The target is a DUF7344 domain-containing protein from Natronococcus.

Target sequence: MAPNHDVSDAVDGLHDVCSHRTRRRLLRVLRTRSETTLEDVAAELAEGGDDTQARERARIEVALYHCHLPKMADRDVIEYDSESGRIRTTEATRVAWRLLQAREEAIRSNRDDDR

Starting binder sequence: MDEREREGEEALRRYLSEEEFRELVREARNYRAGASKRLLRLLRKAYRRAKKRNADIREIRAQVYLFIESLFSQR

A model of the two together, with the target as the first chain:
Amino acid sequence: MAPNHDVSDAVDGLHDVCSHRTRRRLLRVLRTRSETTLEDVAAELAEGGDDTQARERARIEVALYHCHLPKMADRDVIEYDSESGRIRTTEATRVAWRLLQAREEAIRSNRDDDR
Amino acid sequence: MDEREREGEEALRRYLSEEEFRELVREARNYRAGASKRLLRLLRKAYRRAKKRNADIREIRAQVYLFIESLFSQR
Repeated sequence: MAPNHDVSDAVDGLHDVCSHRTRRRLLRVLRTRSETTLEDVAAELAEGGDDTQARERARIEVALYHCHLPKMADRDVIEYDSESGRIRTTEATRVAWRLLQAREEAIRSNRDDDR
Repeated sequence: MDEREREGEEALRRYLSEEEFRELVREARNYRAGASKRLLRLLRKAYRRAKKRNADIREIRAQVYLFIESLFSQR
């Protein structure tokens, strides 16, 4: 009747998914749509001017493909087809969004709390 | 070059033609609009070929990622 290893691992996994800026930004993109692609996400996350945007987009695409999407899929936070680049939300995405929102509210309270 | 970076280069050369490998390196070094689409298409092609041969895709991805990051870091 013991435990709870699976629950603890799942919670740790959600914190790990939310611990990187790129994965947090991807989670925010997924709030506006339940299905997207690696390429669309990278284009949306890229910032800056023409040359800087193209370089940043390429780095984001490579990082998503090799690191972030596999990690999120391993934790079931997304469904990801690496051949098509298709990304879909899951039930666990909703839990990740709640964790992200709580983090943002804590940050906003500290920033807005002037005397 | 780091040992894992070298292994990443070797993996790409195993699963891409010499011409495809040179194009991949060019795309990674030359940041232009549209370059990322070609880079990703070449990477997907390499990994599809590796998967068909039952290669350990997680290890290959890790090695290739380090190699490609080294190309992005060049001056």

Every structure here is computed, so read each effect on binding as a prediction rather than a measurement.

## Design 1

What is the predicted binding verdict on changing the binder's Ser70 to Ala and Gln74 to Arg?

Indifferent: no real change. Neither position has a steady contact with the target before or after, which probably explains it. Binder Tyr31 gains a hydrogen bond to target Arg55, to no evident benefit, and the starting design stays.

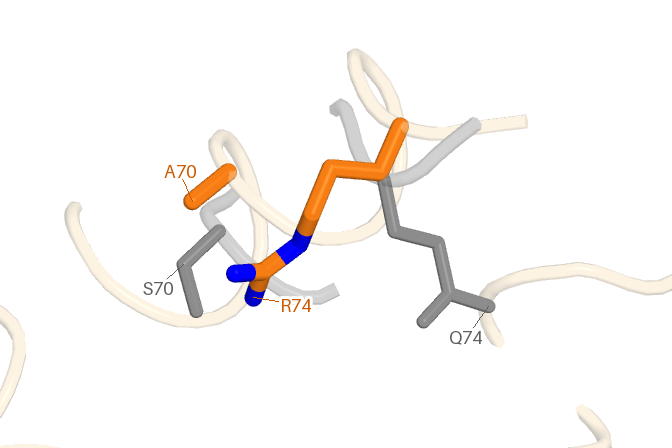
Ser70 to Ala and Gln74 to Arg, with old side chains gray and new ones orange; target residues, otherwise blue, are too distant to appear. Throughout, dashed lines are the polar contacts of just the one model drawn; the description keeps to bonds found in a majority of the models.

## Design 2

Would Arg58 to Tyr with Glu69 to Trp be expected to mature affinity?

No, predicted affinity erodes. On binder helix 4, Arg58 and Glu69 form salt bridges with target Asp74 and Arg59, respectively. Uncharged rings cannot replace those pairings, a plausible cause, though the variant has no reliable placement on the target to inspect.

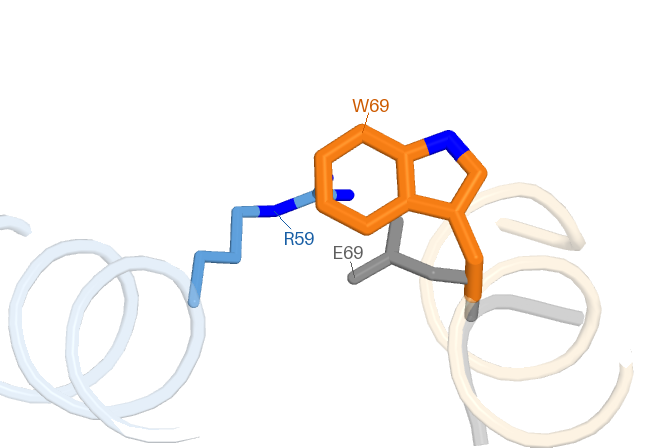
Glu69 to Trp, with target Arg59.

## Design 3

Is modeled binding tighter, looser or the same with Tyr47 to Trp and Phe72 to Val?

Looser. Binder Tyr47 rests against target Tyr65 and His66 and hydrogen-bonds to the latter, while binder Phe72 covers target Ala58, Arg59 and Val62. Tryptophan lacks the hydroxyl and valine has less reach. Either could matter, but how this variant sits is uncertain.

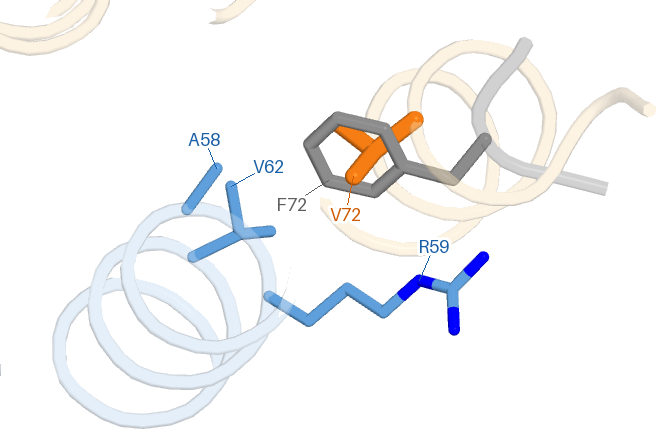
Phe72 to Val, with target Ala58, Arg59 and Val62.

## Design 4

Is the Ser73 to Leu variant expected to hold onto the target as well as before?

Yes, about as well. Both side chains only graze target Arg59 from helix 4, so the added hydrophobic bulk apparently finds little to cover. The mutation is not kept.

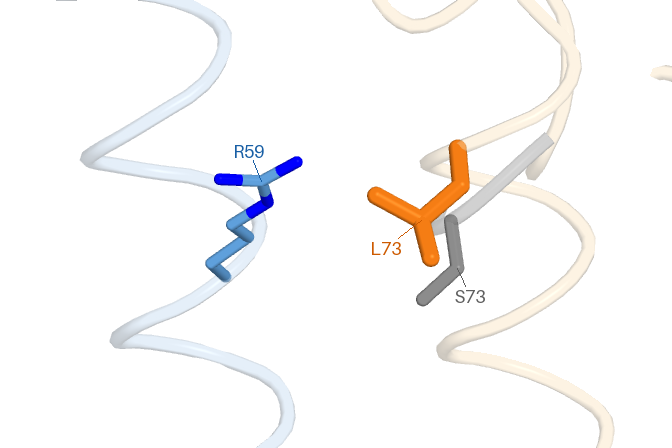
Ser73 to Leu, with target Arg59.

## Design 5

Is Leu40 to Met predicted to strengthen or weaken binding?

It is predicted to strengthen it greatly. From binder helix 3, leucine meets target Tyr65, whereas methionine also reaches target Glu61 and Val62. Its longer, unbranched, flexible side chain probably fits this stretch of the target helix more closely. Met40 is carried forward in the best design so far.

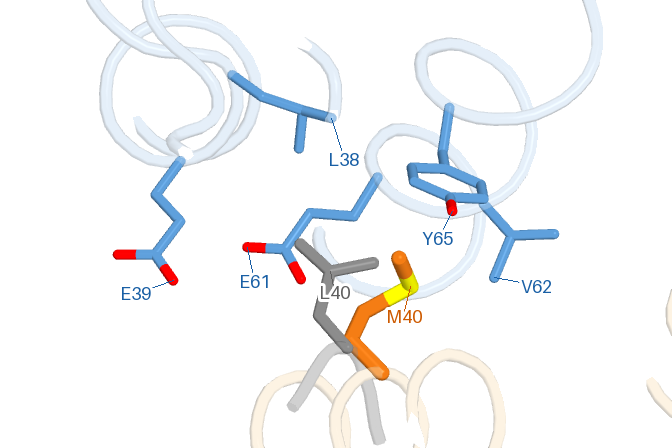
Leu40 to Met, with target residues including Glu61, Val62 and Tyr65.

## Design 6

What is the computed verdict on Arg61 to Ser with Phe72 to Ala?

Unfavorable: much weaker predicted binding. Binder Arg61 lies against target Tyr65 and His66. Binder Phe72 touches target Arg59 and Val62 and has a backbone hydrogen bond to target Arg55. Small replacements would give up much of that packing, and no dependable bound arrangement emerges.

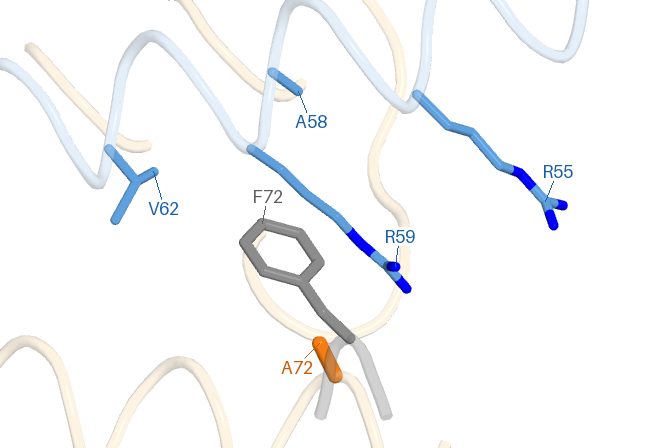
Phe72 to Ala, with target Arg55, Ala58, Arg59 and Val62.

## Design 7

Would Leu43 to His with Glu69 to Gln count as affinity-maturing in the predictions?

No, computed affinity erodes sharply. Binder Leu43 lightly brushes target Val62 and His66, where a polar ring may fit poorly, and glutamine removes the charge that pairs with target Arg59. The variant cannot be placed reliably, so both explanations are tentative.

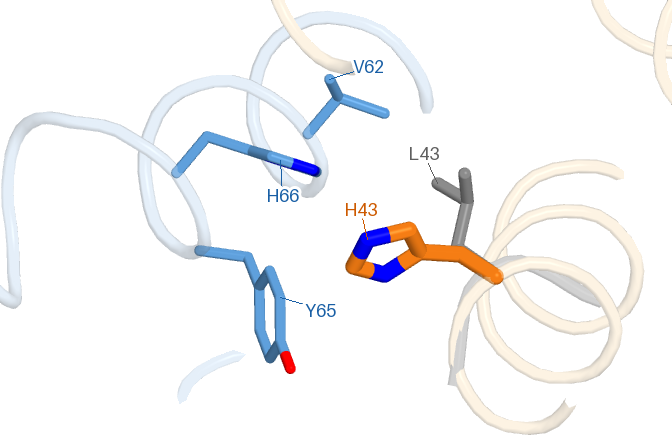
Leu43 to His, overlaid on the earlier design's pose, with target Val62, Tyr65 and His66.

## Design 8

Does Arg61 to His give tighter, looser or the same predicted binding?

Looser. Arginine spans target Tyr65 and His66, while the shorter histidine keeps only His66. Losing the tyrosine contact is a likely cost in these surroundings, and the binder keeps Arg61.

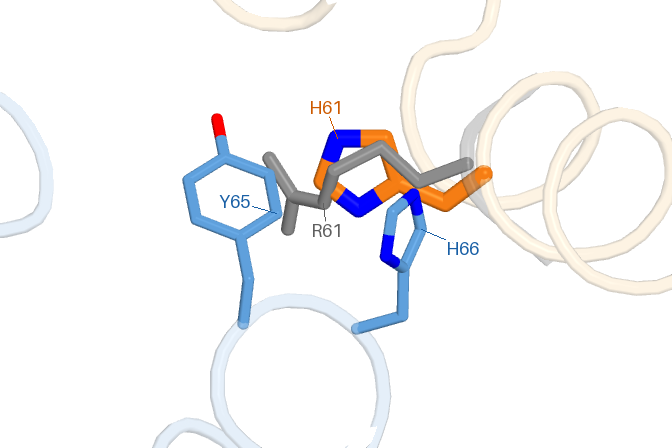
Arg61 to His, with target Tyr65 and His66.

## Design 9

With Arg44 to His and Phe72 to Gln, does the modeled binder hold on as well as before?

No, it is predicted to hold less well. Binder His44 settles against target Glu83, which arginine only skims, and binder Lys37 gains a salt bridge to target Glu39. However, binder Gln72 retains only target Val62, losing Arg59 and the backbone hydrogen bond to Arg55. Those losses may outweigh the gains.

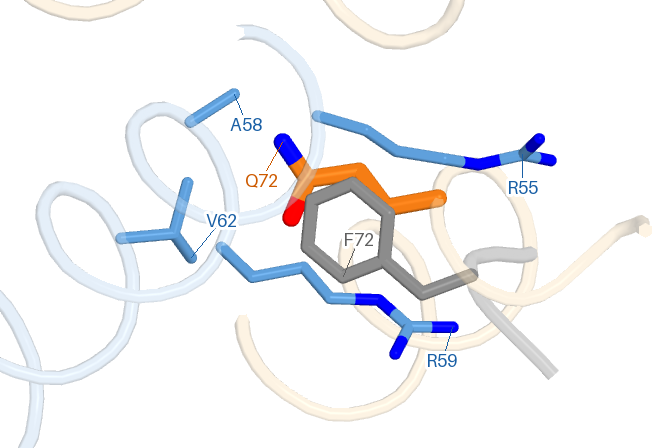
Phe72 to Gln, with target Arg55, Ala58, Arg59 and Val62.

## Design 10

Are Tyr31 to Pro and Ser36 to Ala predicted to strengthen or weaken binding?

They are predicted to strengthen it greatly. In a binder loop, Pro31 trades tyrosine's contact with target Asp51 for Ala54 and keeps Arg55. On binder helix 3, Ala36 gives up serine's hydrogen bond to target Glu61 but nestles against Arg57 and Glu61 as well as Ala58.

Proline may stiffen the loop, and alanine favors helices, so these compact residues may seat the binder more snugly. Their separate shares are unknown, and both join Met40 in the best design so far.

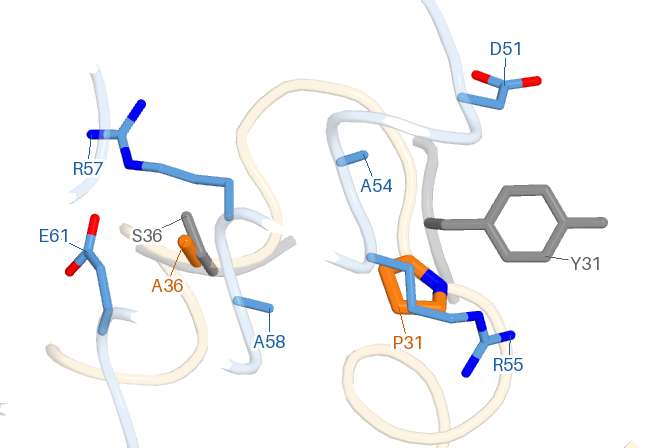
Tyr31 to Pro and Ser36 to Ala, with target Asp51, Ala54, Arg55, Arg57, Ala58 and Glu61.

## Design 11

What is the predicted binding verdict on Phe72 to Ala alone?

Unfavorable: much weaker. Phenylalanine covers target Ala58, Arg59 and Val62, with a backbone hydrogen bond to Arg55, while alanine merely grazes Arg55. Binder Tyr65 also loses target Cys67. This design isolates position 72 and suggests that its broad, nonpolar ring is an anchor.

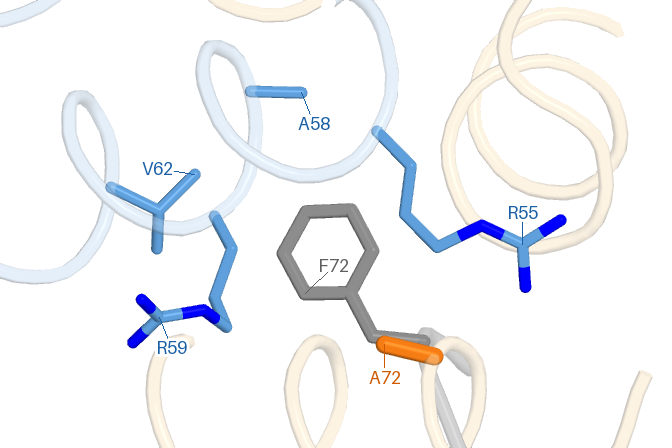
Phe72 to Ala, with target Arg55, Ala58, Arg59 and Val62.

## Design 12

Would Pro31 to Tyr with Tyr47 to His be expected to mature affinity?

No, predicted affinity falls steeply. Restoring tyrosine removes the proline that rests on target Ala54 and Arg55, while histidine may not reproduce binder Tyr47's contacts with target Tyr65 and His66. Without a trustworthy model of the complex, the cause stays open.

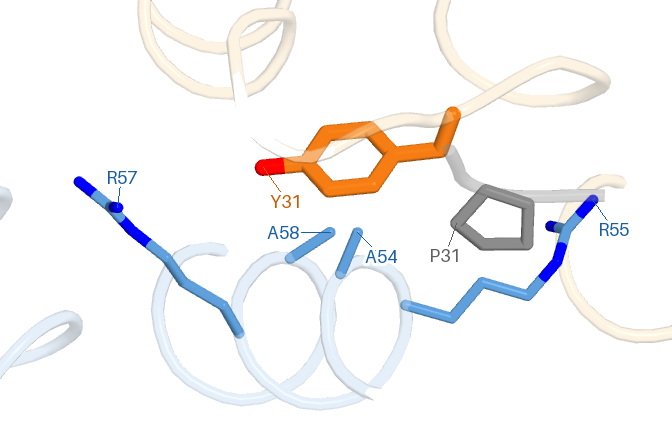
Pro31 to Tyr, with target Ala54, Arg55, Arg57 and Ala58.

## Design 13

Is computed binding tighter, looser or the same with Leu43 to Val?

About the same. Leucine skims target Val62 and His66, and valine skims only His66. Such light contact seems to tolerate a smaller nonpolar side chain. The binder keeps Leu43.

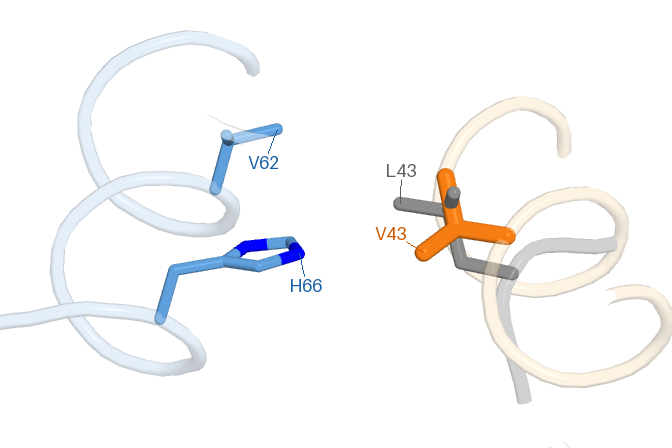
Leu43 to Val, with target Val62 and His66.

## Design 14

Is a variant with Arg61 to Ser and Phe72 to Glu expected to hold on as well as before?

No, its predicted hold is far weaker, and its position on the target is unresolved. Serine is probably too short to span target Tyr65 and His66. Glutamate, despite nearby target arginines, puts a charge where the ring covers the target's nonpolar Ala58 and Val62.

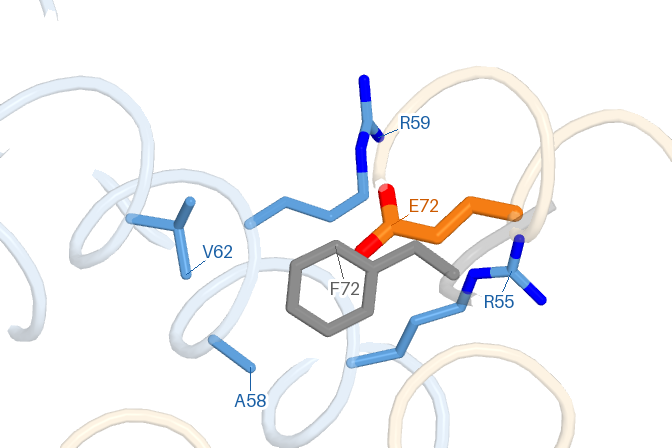
Phe72 to Glu, with target Arg55, Ala58, Arg59 and Val62.

## Design 15

Are the binder mutations Arg29 to Trp and Tyr65 to Thr predicted to strengthen or weaken binding?

They are predicted to weaken it greatly. Binder Trp29 loses arginine's backbone hydrogen bond to target Arg55. Binder Tyr65 stretches across target Val62, Ala63, His66 and Cys67, whereas threonine touches and hydrogen-bonds to His66 alone.

Binder Pro31, Ala36 and Tyr47 also lose target Ala54, Arg57 and Tyr65, respectively. New contacts from binder Leu39 to target Val62 and binder Arg75 to target Arg55 apparently cannot compensate.

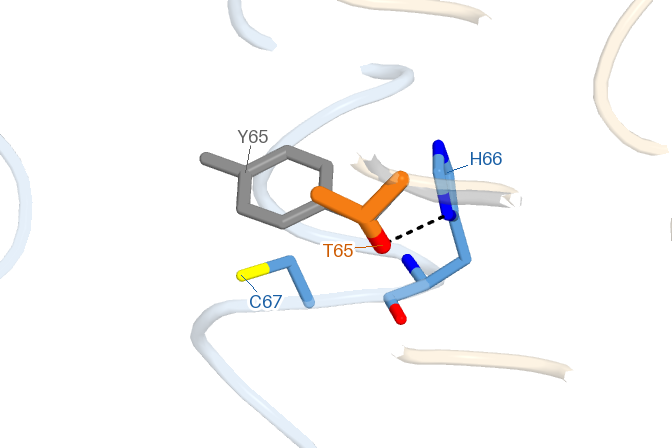
Tyr65 to Thr, with the old binder overlaid on the new pose beside target His66 and Cys67.

## Design 16

What is the computed verdict on Tyr47 to Val with Arg61 to His?

Favorable: stronger predicted binding, and both are kept. Binder Val47 still touches target Tyr65 but releases His66. Binder His61 lies against both and takes over the hydrogen bond to His66. Binder Val64 now meets target His66 too, and binder Lys51 hydrogen-bonds to target Ser82.

Arg61 to His alone is unfavorable in design 8, so the smaller valine may make room for histidine to settle. That is an inference, since binder positions 31 and 36 also differ between those designs.

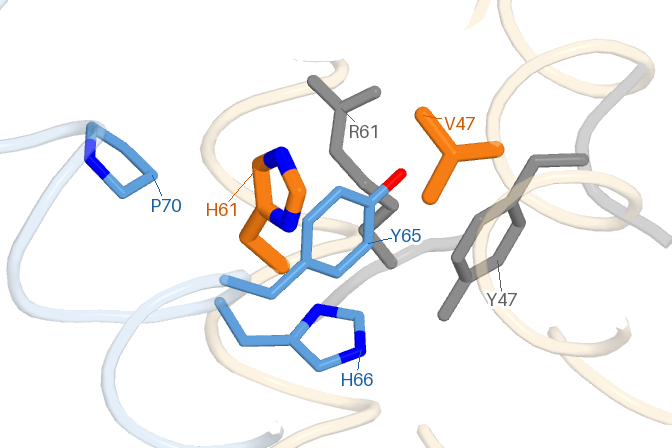
Tyr47 to Val and Arg61 to His, with target Tyr65, His66 and Pro70.

## What the predictions favor

Design 16 is the best overall, with far stronger predicted binding than the start. It carries Tyr31 to Pro, Ser36 to Ala, Leu40 to Met, Tyr47 to Val and Arg61 to His.

Final binder sequence: MDEREREGEEALRRYLSEEEFRELVREARNPRAGAAKRLMRLLRKAVRRAKKRNADIREIHAQVYLFIESLFSQR

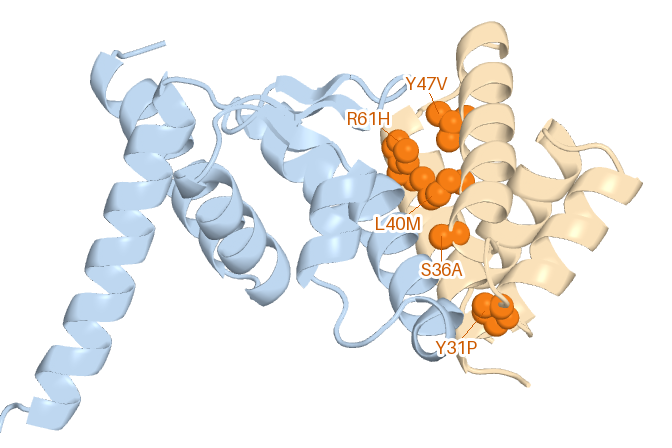
The final complex, with the target pale blue, the binder pale orange and side chains that differ from the start as orange spheres.

The predictions favor close, largely nonpolar packing along the target's helical surface from Ala54 to Cys67. The clearest evidence is for flexible methionine at binder position 40 and aromatic phenylalanine at 72. Compact Pro31 and Ala36 are favored as a pair, as are small Val47 and hydrogen-bonding His61.

Binder Tyr65 and the salt bridges from binder Arg58 and Glu69 to target Asp74 and Arg59 also look worth keeping, though each is changed only alongside another mutation. The substitutions at binder positions 70, 73 and 74, and valine at 43, make little difference. The predictions argue against small or polar residues at 72, against removing the salt-bridge charges, and against shortening residue 61 while the bulky tyrosine remains at 47.